# Mutations in an antibody Fv against a STAS domain-containing protein

The target was a STAS domain-containing protein from Planctomycetia: MALNIRNDGDVTILSNFRQLMNDPRYVDSARDVDEQLDQGARKFVMELAGVHETGASFLGVLMTLTREIRRRGGEVVIARPSPQIAQFLVDMHMDDFWDVFRSVDEAQQFYGRHDVE

The starting Fv, with its heavy chain (HC) and light chain (LC) each numbered sequentially, was: VH: QLQLQESGPGLVKPSETLTLTCTVSGGSIGSSGYIWVWIRQPPGKGLEWIGHILLNDYTSYNPSLKSRVTVSVDTSKNQFSLKLNSVAATDTALYYCARDTESGPSSGLGIWGQGTLVTVSS VL: QSALTQPASVSGSPGQSITISCTGTSSELGDRHKVSWYQQHPGKAPELMIYKDSNRPSGVSDRFSGSKSGNTASLTISGLQAEDEADYYCSSSRNGETFVFGGGTKLTVL

The predicted pose of the binder on its target:
């Protein structure tokens, strides 16, 4: 099961993390993001809708994708975390590591107002 | 109660590799979301960030040093380390290790070691 | 290498208030960045005075306050005392990734 990737304007939205985490091949998701970066994508949203169970592997995936994006001059934010995910990030002391939005639309508005210049 | 102590050679020859170790006591390095940081200060000059590590493997480095620097963690020894390759006289400085004051990506370094002077000289 | 801009020195008399500025580009110090301030007495390690723009750690006097507006952060010391004479450094970071120090300011208490 591959990471779902869609583009809406100049924003790249990564989704389907629930199903991605059920497949031990989730480590391949970094390659998919690298391909988007090769094509010039620099504004990313990790849409976490549907993810309710988490652990070190989930945090590891988020960190890996974030590192790839930021290392290549991109930005990445979180949209639509469940209350369980939001609390998980607080418990792991990672809640300030990303800007977090209730919806993808809010994340896109953030990118429109705070252009990556 | 948490304390940091730098250790390593005080004198290093040019072109050699500098290795420094920061030993953490009064707490565990591997169990929380703290940022563990190396900073240096050349004699009579300001503070310069070298690099840091989060979650034992998420590293970030000063671009001016990135090609020569590695920061790593050894949880079994409760230590984190700095490796700086190919040193020159301009690497002579007081080297500090530090930790952020709150777990997570805080901007404040609330806990510092005493510093260790490293001189690069032939 | 790159450093945030601070005045090289400031001075004040006991009991006065002084302000030390710290300025960067929008990529170094902006709305999403968190600014810290450090005090360093000669021969000692730096001590954190302000973090997250305006928070004081436990044990730091409320005479120290921080603020940020636009691309400039400010450290204000009220009721200046002789012991405040030291070097002061700002730093800025975002999301735990970027960490840059200012060049430092020497505060002299007259």
């Amino acid at each position: 099961m591959a990471l779902n990737i869609r583009n809406d304007g100049d924003v790249t939205i990564l989704s389907n993390f629930r199903q991605l985490m059920n497949d031990p091949r989730y480590v391949d998701s970094a390659r998919d993001v690298d391909e988007q970066l090769d094509q010039g994508a620099r504004k990313f949203v990790m849409e976490l809708a549907g993810v309710h169970e988490t652990g070190a592997s989930f945090l590891g995936v988020l960190m890996t994708l974030t590192r790839e994006i930021r290392r290549r001059g991109g930005e990445v934010v979180i949209a639509r975390p469940s209350p369980q995910i939001a609390q998980f990030l607080v418990d792991m002391h990672m809640d300030d590591f990303w800007d977090v939005f209730r919806s993808v639309d809010e994340a896109q508005q953030f990118y429109g107002r705070h252009d990556v210049e | 109660q948490l304390q940091l102590q730098e250790s390593g050679p005080g004198l290093v020859k040019p072109s050699e590799t500098l290795t420094l170790t920061c030993t953490v006591s009064g707490g565990s390095i591997g169990s929380s979301g703290y940022i563990w940081v190396w900073i240096r200060q050349p004699p009579g000059k300001g503070l310069e960030w070298i690099g840091h590590i989060l979650l034992n493997d998420y590293t970030s480095y000063n671009p001016s040093l990135k090609s020569r620097v590695t920061v790593s963690v050894d949880t079994s020894k409760n230590q984190f380390s700095l490796k700086l390759n190919s040193v020159a006289a301009t690497d002579t400085a007081l080297y500090y290790c530090a930790r952020d004051t709150e777990s997570g990506p805080s901007s404040g370094l609330g806990i510092w070691g005493q510093g260790t002077l490293v001189t690069v000289s032939s | 290498q790159s450093a945030l801009t601070q005045p090289a020195s400031v001075s004040g008399s006991p009991g006065q208030s002084i302000t030390i500025s710290c300025t960067g580009t929008s990529s170094e110090l902006g709305d999403r960045h968190k600014v810290s301030w450090y005090q360093q007495h000669p021969g000692k390690a730096p001590e954190l005075m302000i973090y997250k723009d305006s928070n004081r750690p436990s044990g730091v006097s409320d005479r120290f306050s921080g603020s940020k507006s636009g691309n400039t952060a400010s450290l204000t010391i009220s009721g200046l005392q002789a012991e405040d004479e030291a070097d002061y450094y700002c730093s800025s970071s975002r999301n735990g990734e970027t960490f840059v120090f200012g060049g430092g300011t020497k505060l002299t208490v007259l």

All the structures and outcomes here were predicted by a model, and none was measured in an experiment.

Trial 1. With HC S31D + HC P105E + LC E28D, the binder was predicted to bind less tightly. HC P105, in CDR-H3, had rested against target D96 and F97, while the other two positions had no stable contact. The variant could not be placed reliably. A glutamate beside target D96 may have been repelled, but no mutation was isolated. The starting design remained the parent, the best design so far.

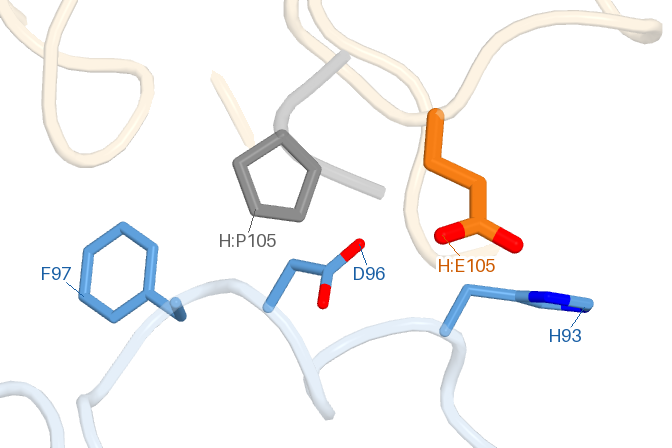
HC P105E overlaid on the parent's pose near target H93, D96 and F97, with the old side chain gray, the new one orange and target residues blue. Throughout, dashed lines are the polar contacts of just the one model drawn; the description keeps to bonds found in a majority of the models.

Trial 2. Applied to this binder, HC L55P was predicted to be beneficial for binding. Proline, like leucine, packed against target M94, and its CDR-H2 neighbour HC Y58 gained contact with target T66. The compact, rigid ring may have settled the loop more favorably. This variant became the parent.

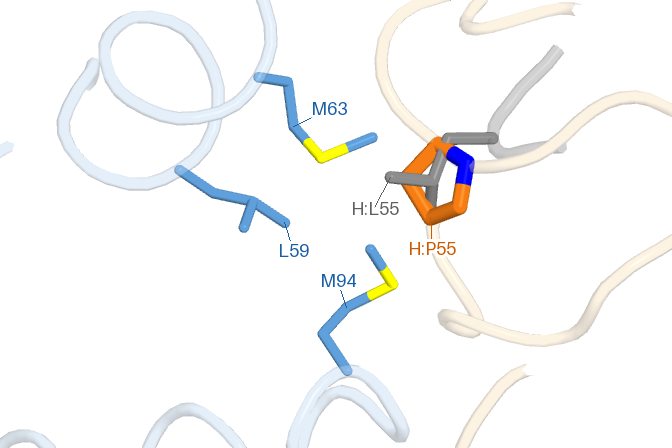
HC L55P beside target L59, M63 and M94.

Trial 3. As a result of HC Y58L, much predicted affinity was lost. The tyrosine had lain against M63, T66 and R67 on a target helix, and against target F97. No dependable pose emerged for the variant, but leucine probably could not cover the same surface as a flat aromatic ring. The parent was kept.

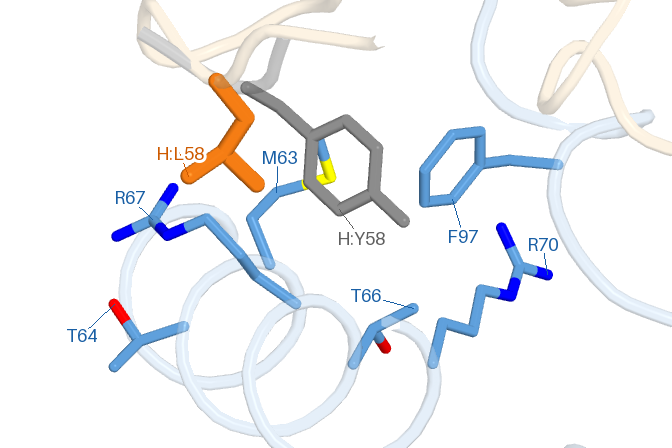
HC Y58L overlaid on the parent's pose near target M63, T66, R67 and F97.

Trial 4. Consider HC Y58F. Relative to the parent, computed affinity was sharply lowered. Phenylalanine kept the ring and lacked only the hydroxyl, yet the binding mode became uncertain. This suggested that the hydroxyl mattered, although the parent's packing contacts did not show why. Tyrosine stayed.

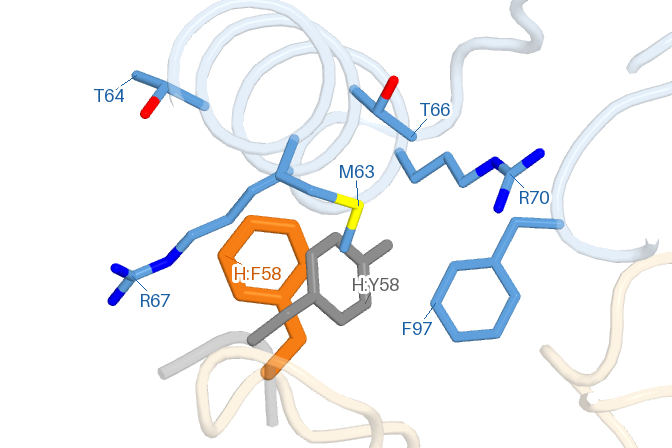
HC Y58F with target M63, T66, R67, R70 and F97.

Trial 5. The modelled interaction between the target and the LC G96K variant benefited. In CDR-L3, glycine had only grazed target F97. Lysine packed against that ring, formed a salt bridge with target D96 and hydrogen-bonded to the backbone of target H93. Its long aliphatic stem and charged tip seemed to suit a loop that was both hydrophobic and acidic. The gains apparently outweighed the loss of the LC K52 salt bridge to target D96, and of packing by HC Y58 on target T66 and HC P105 on target F97. The mutation was carried forward.

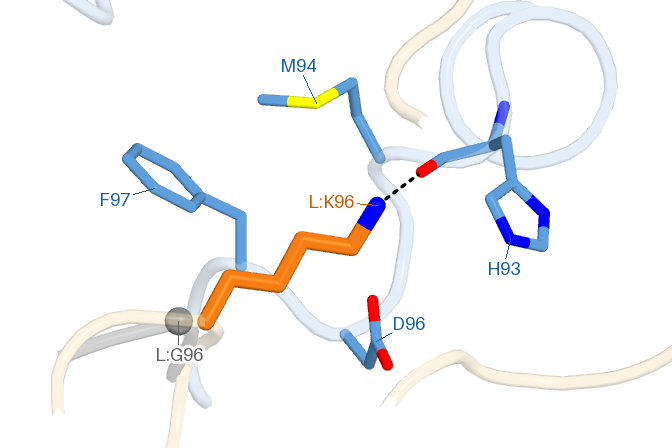
LC G96K with target H93, M94, D96 and F97.

Trial 6. With HC S32I + HC D57G + HC P105E, the binder appeared in the model to bind less tightly. HC I32 turned a marginal contact with target M92 into packing on target L59 and M92, and LC K96 picked up target M94. HC position 57 still only brushed target R67. However, HC E105 kept little of proline's contact with target D96, HC L54 left target F97, and HC N56 lost a backbone hydrogen bond to target R67. Charge repulsion at HC position 105 was again plausible but unproven. The parent stood.

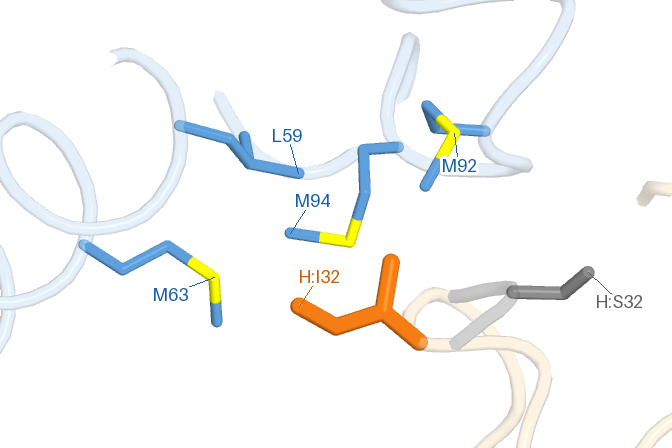
HC S32I near target L59, M63, M92 and M94.

Trial 7. Applied to this binder, HC Y58Q was predicted to be highly detrimental. In this parent, tyrosine packed against target M63, R67 and F97 and also hydrogen-bonded to target R70. Glutamine offered a polar tip without a ring, and gave no trustworthy complex. Together with the leucine and phenylalanine results, this suggested that the site needed both ring and hydroxyl, and tyrosine was retained.

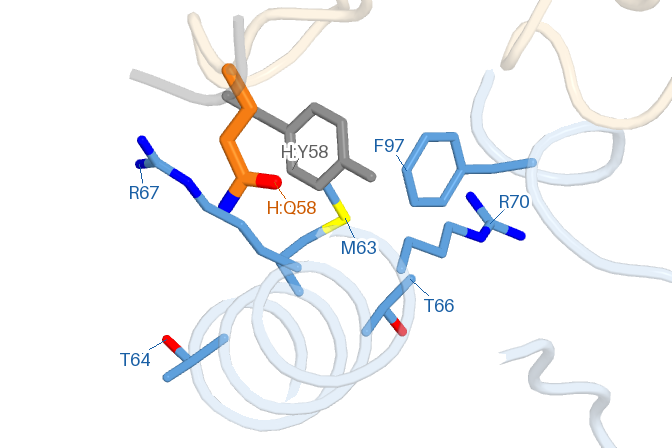
HC Y58Q with target M63, R67, R70 and F97.

Trial 8. As a result of HC S31D + HC P55L + HC G104V, predicted affinity was gained. HC P55 had by now been only skimming target M63, whereas the restored leucine packed against target M63 and M94. HC V104 lightly touched target V90 as well as H93, and HC position 31 stayed at the fringe of target M92. Added hydrophobic contact may have helped, but no single mutation could be credited, especially as proline had beaten leucine in trial 2. All three passed into the new parent.

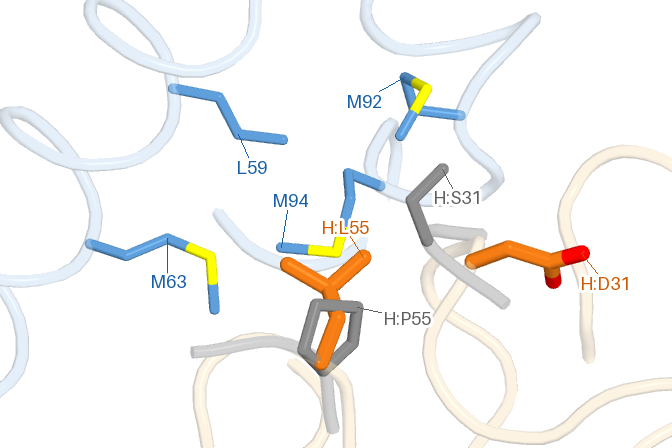
HC P55L and HC S31D with target L59, M63, M92 and M94.

Trial 9. Consider HC D31S + HC N56F + LC K96G. Relative to the parent, predicted affinity was greatly lowered. HC F56 extended asparagine's contact with target M63 to target A56, L59 and G60, and HC position 31 remained peripheral. But glycine gave up the lysine's hold on target H93, D96 and F97, and HC Y58 lost its hydrogen bond to target R70. The extra packing probably could not repay those losses. The set was dropped.

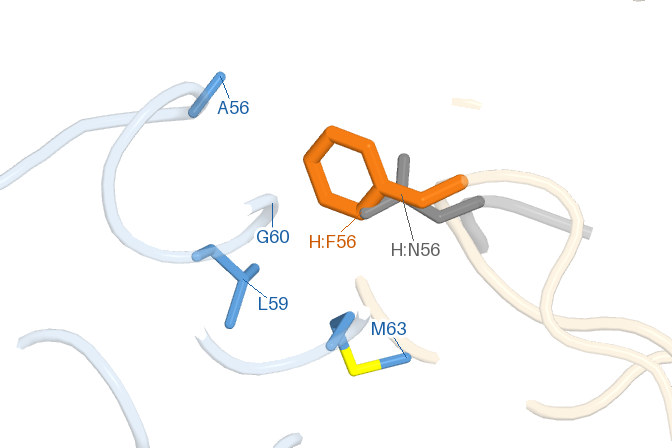
HC N56F beside target A56, L59, G60 and M63.

Trial 10. The computed interaction between the target and the HC G33T variant suffered badly. This CDR-H1 glycine had formed a backbone-to-backbone hydrogen bond with target M92. Threonine still bonded to that backbone and packed on target M92 and M94, while HC D57 gained a salt bridge to target R67. Meanwhile HC L55 lost target M94, HC N56 lost target M63, and HC P105 shifted from target D96 to H93. Making room for a side chain seemed to disturb the surrounding fit, and glycine stayed.

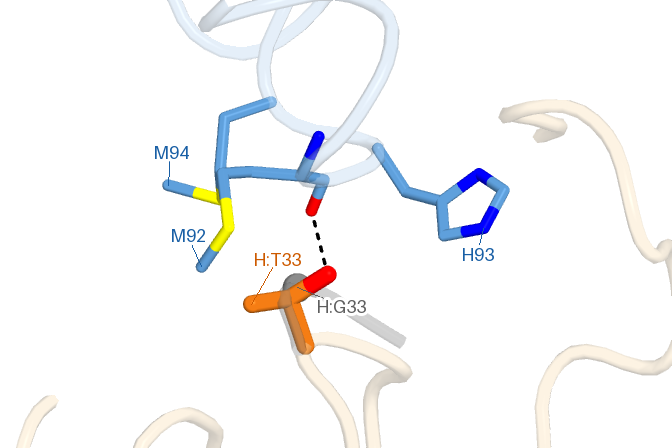
HC G33T with target M92, H93 and M94.

Trial 11. With HC G33Y, the binder was expected to bind far less tightly. Tyrosine reached target L59, M63, M92 and M94, but the backbone hydrogen bond disappeared and HC L55 lost its packing on target M63 and M94. As with threonine, the new side chain apparently made its contacts at a neighbour's expense. The parent was unchanged.

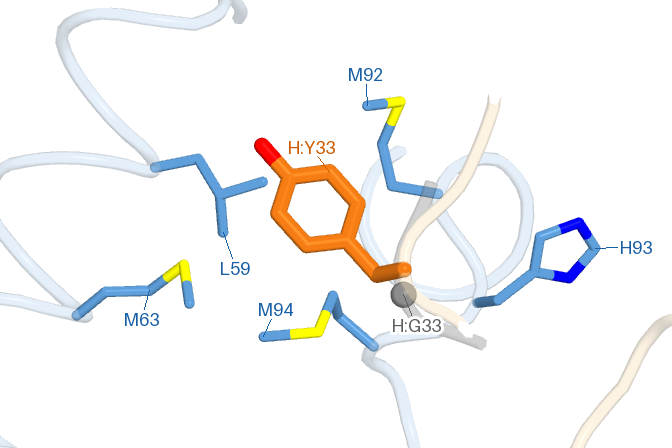
HC G33Y among target L59, M63, M92 and M94.

Trial 12. Applied to this binder, LC R32W was predicted to be severely detrimental. The CDR-L1 arginine had formed a salt bridge with target D99 and lain against target F101 and F110. The variant's placement was unresolved. Tryptophan might have suited the aromatic neighbours, but it could not replace the charge, a likely reason for the loss. Arginine was kept.

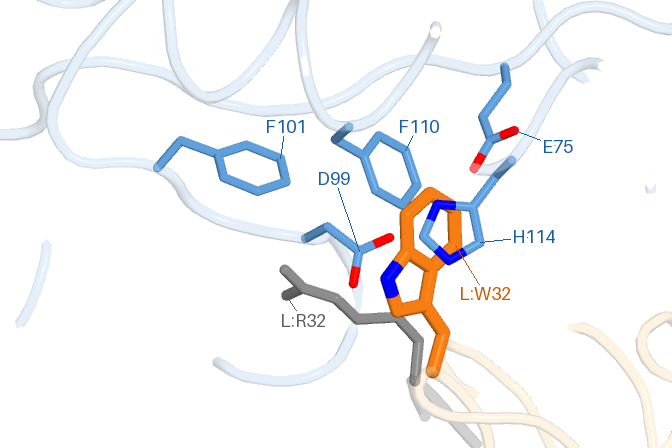
LC R32W overlaid on the parent's pose near target D99, F101 and F110.

Trial 13. As a result of HC L55Y, modelled affinity was lost. Leucine had sat against target M63 and M94, whereas tyrosine kept M63 and exchanged M94 for target L59 and M92. The larger, more polar ring perhaps fitted these methionines less well than a compact nonpolar residue. Leucine remained.

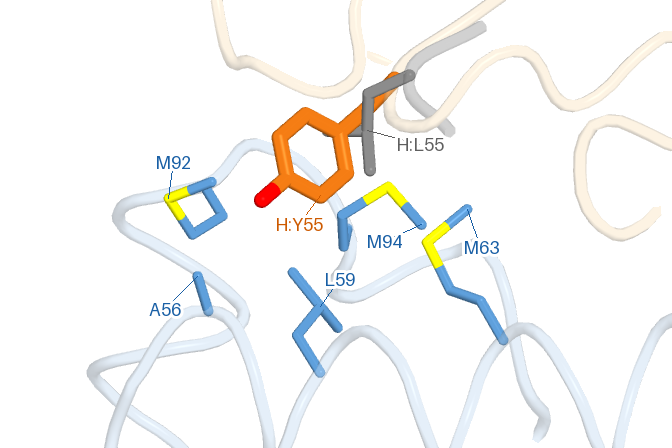
HC L55Y with target L59, M63, M92 and M94.

Trial 14. Consider HC G33D + HC Y34A + LC N95S. Relative to the parent, computed affinity was steeply lowered. HC G33 had bonded to the backbone of target M92, and HC Y34 had packed against target H93. LC N95 had touched target F97 and made a backbone hydrogen bond to target R70. Without a reliable pose, the damage could not be apportioned, though replacing HC G33 alone had already been costly. None was retained.

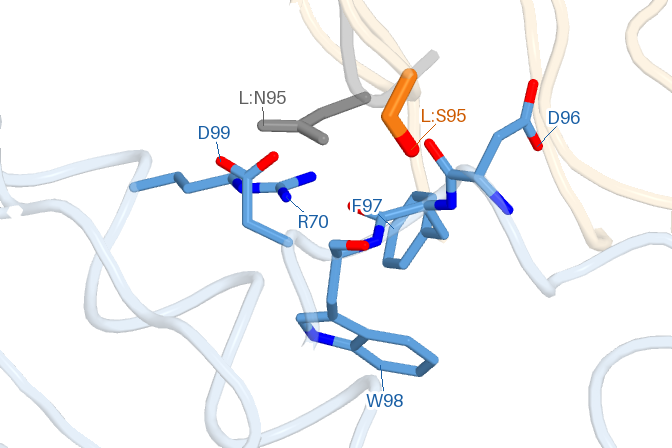
LC N95S overlaid on the parent's pose near target R70, D96 and F97.

Trial 15. The predicted interaction between the target and the HC G33N + HC S103P + LC K96V variant suffered heavily. HC S103 had scarcely met target H93, but the other mutations replaced the glycine at target M92 and the lysine paired with target D96. The model found no convincing arrangement, so crowding and loss of charge remained inferences. The parent was kept.

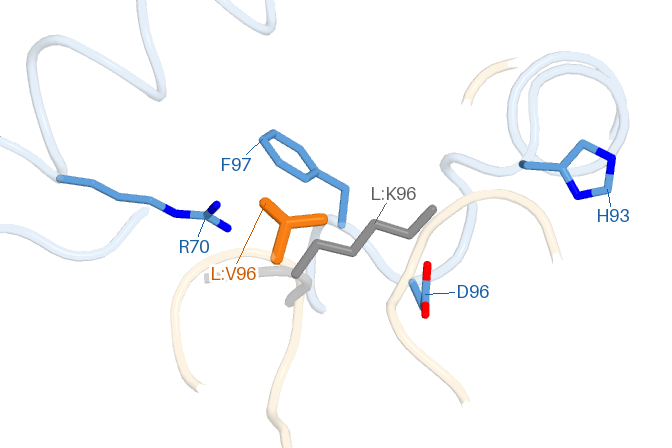
LC K96V overlaid on the parent's pose near target H93, D96 and F97.

Trial 16. With HC Y58A + HC V104P + LC N95D, the binder was predicted to bind much less tightly. Alanine removed the tyrosine's ring and hydroxyl, proline constrained CDR-H3 near target V90 and H93, and aspartate put a charge where asparagine had packed on target F97. The new contacts could not be established. Earlier trials made HC Y58A a likely contributor, without clearing the other two. The parent stayed.

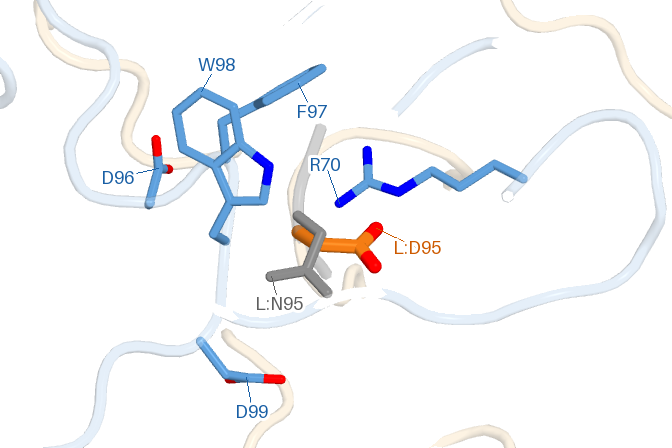
LC N95D overlaid on the parent's pose near target R70, D96, F97 and D99.

The best design overall came from trial 8. It differed from the start by HC S31D + HC G104V + LC G96K and was predicted to bind far better, with a confidently modelled interface. Its sequence was: VH: QLQLQESGPGLVKPSETLTLTCTVSGGSIGDSGYIWVWIRQPPGKGLEWIGHILLNDYTSYNPSLKSRVTVSVDTSKNQFSLKLNSVAATDTALYYCARDTESVPSSGLGIWGQGTLVTVSS VL: QSALTQPASVSGSPGQSITISCTGTSSELGDRHKVSWYQQHPGKAPELMIYKDSNRPSGVSDRFSGSKSGNTASLTISGLQAEDEADYYCSSSRNKETFVFGGGTKLTVL

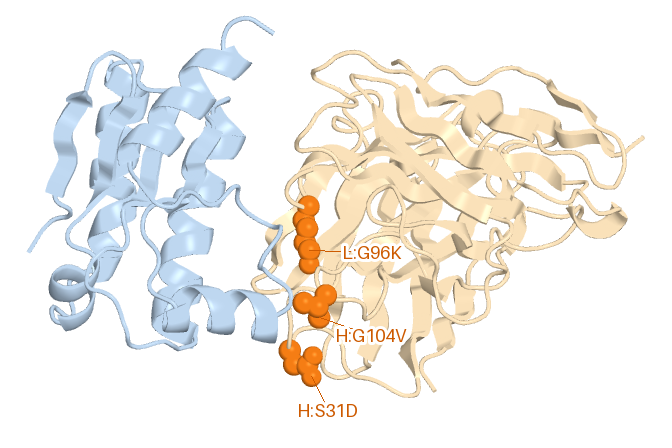
The whole final complex, with the target pale blue, the binder pale orange and side chains that differ from the start as orange spheres.

So what did this target want from a binder? The predictions favored long, positive side chains facing its acidic residues: LC K96 at target D96 and LC R32 at target D99, each also packing against aromatic surface. LC R94 paired with target E75 and D99, and LC E97 with target R70, though neither was varied.

On the heavy chain, they favored tyrosine at position 58, with its ring against target M63, R67 and F97 and a hydrogen bond to target R70, and glycine at position 33 against the backbone of target M92. HC L54 and L55 covered target M63 and M94, with proline also workable at HC position 55, while HC Y34 and P105 rested on target H93 and D96.

The predictions argued against a side chain at HC position 33, tyrosine at HC position 55, replacing HC Y58, and removing the charge of LC R32 or K96. Less certainly, they disfavored glutamate beside target D96. New hydrophobic contacts tended not to pay when established ones were lost.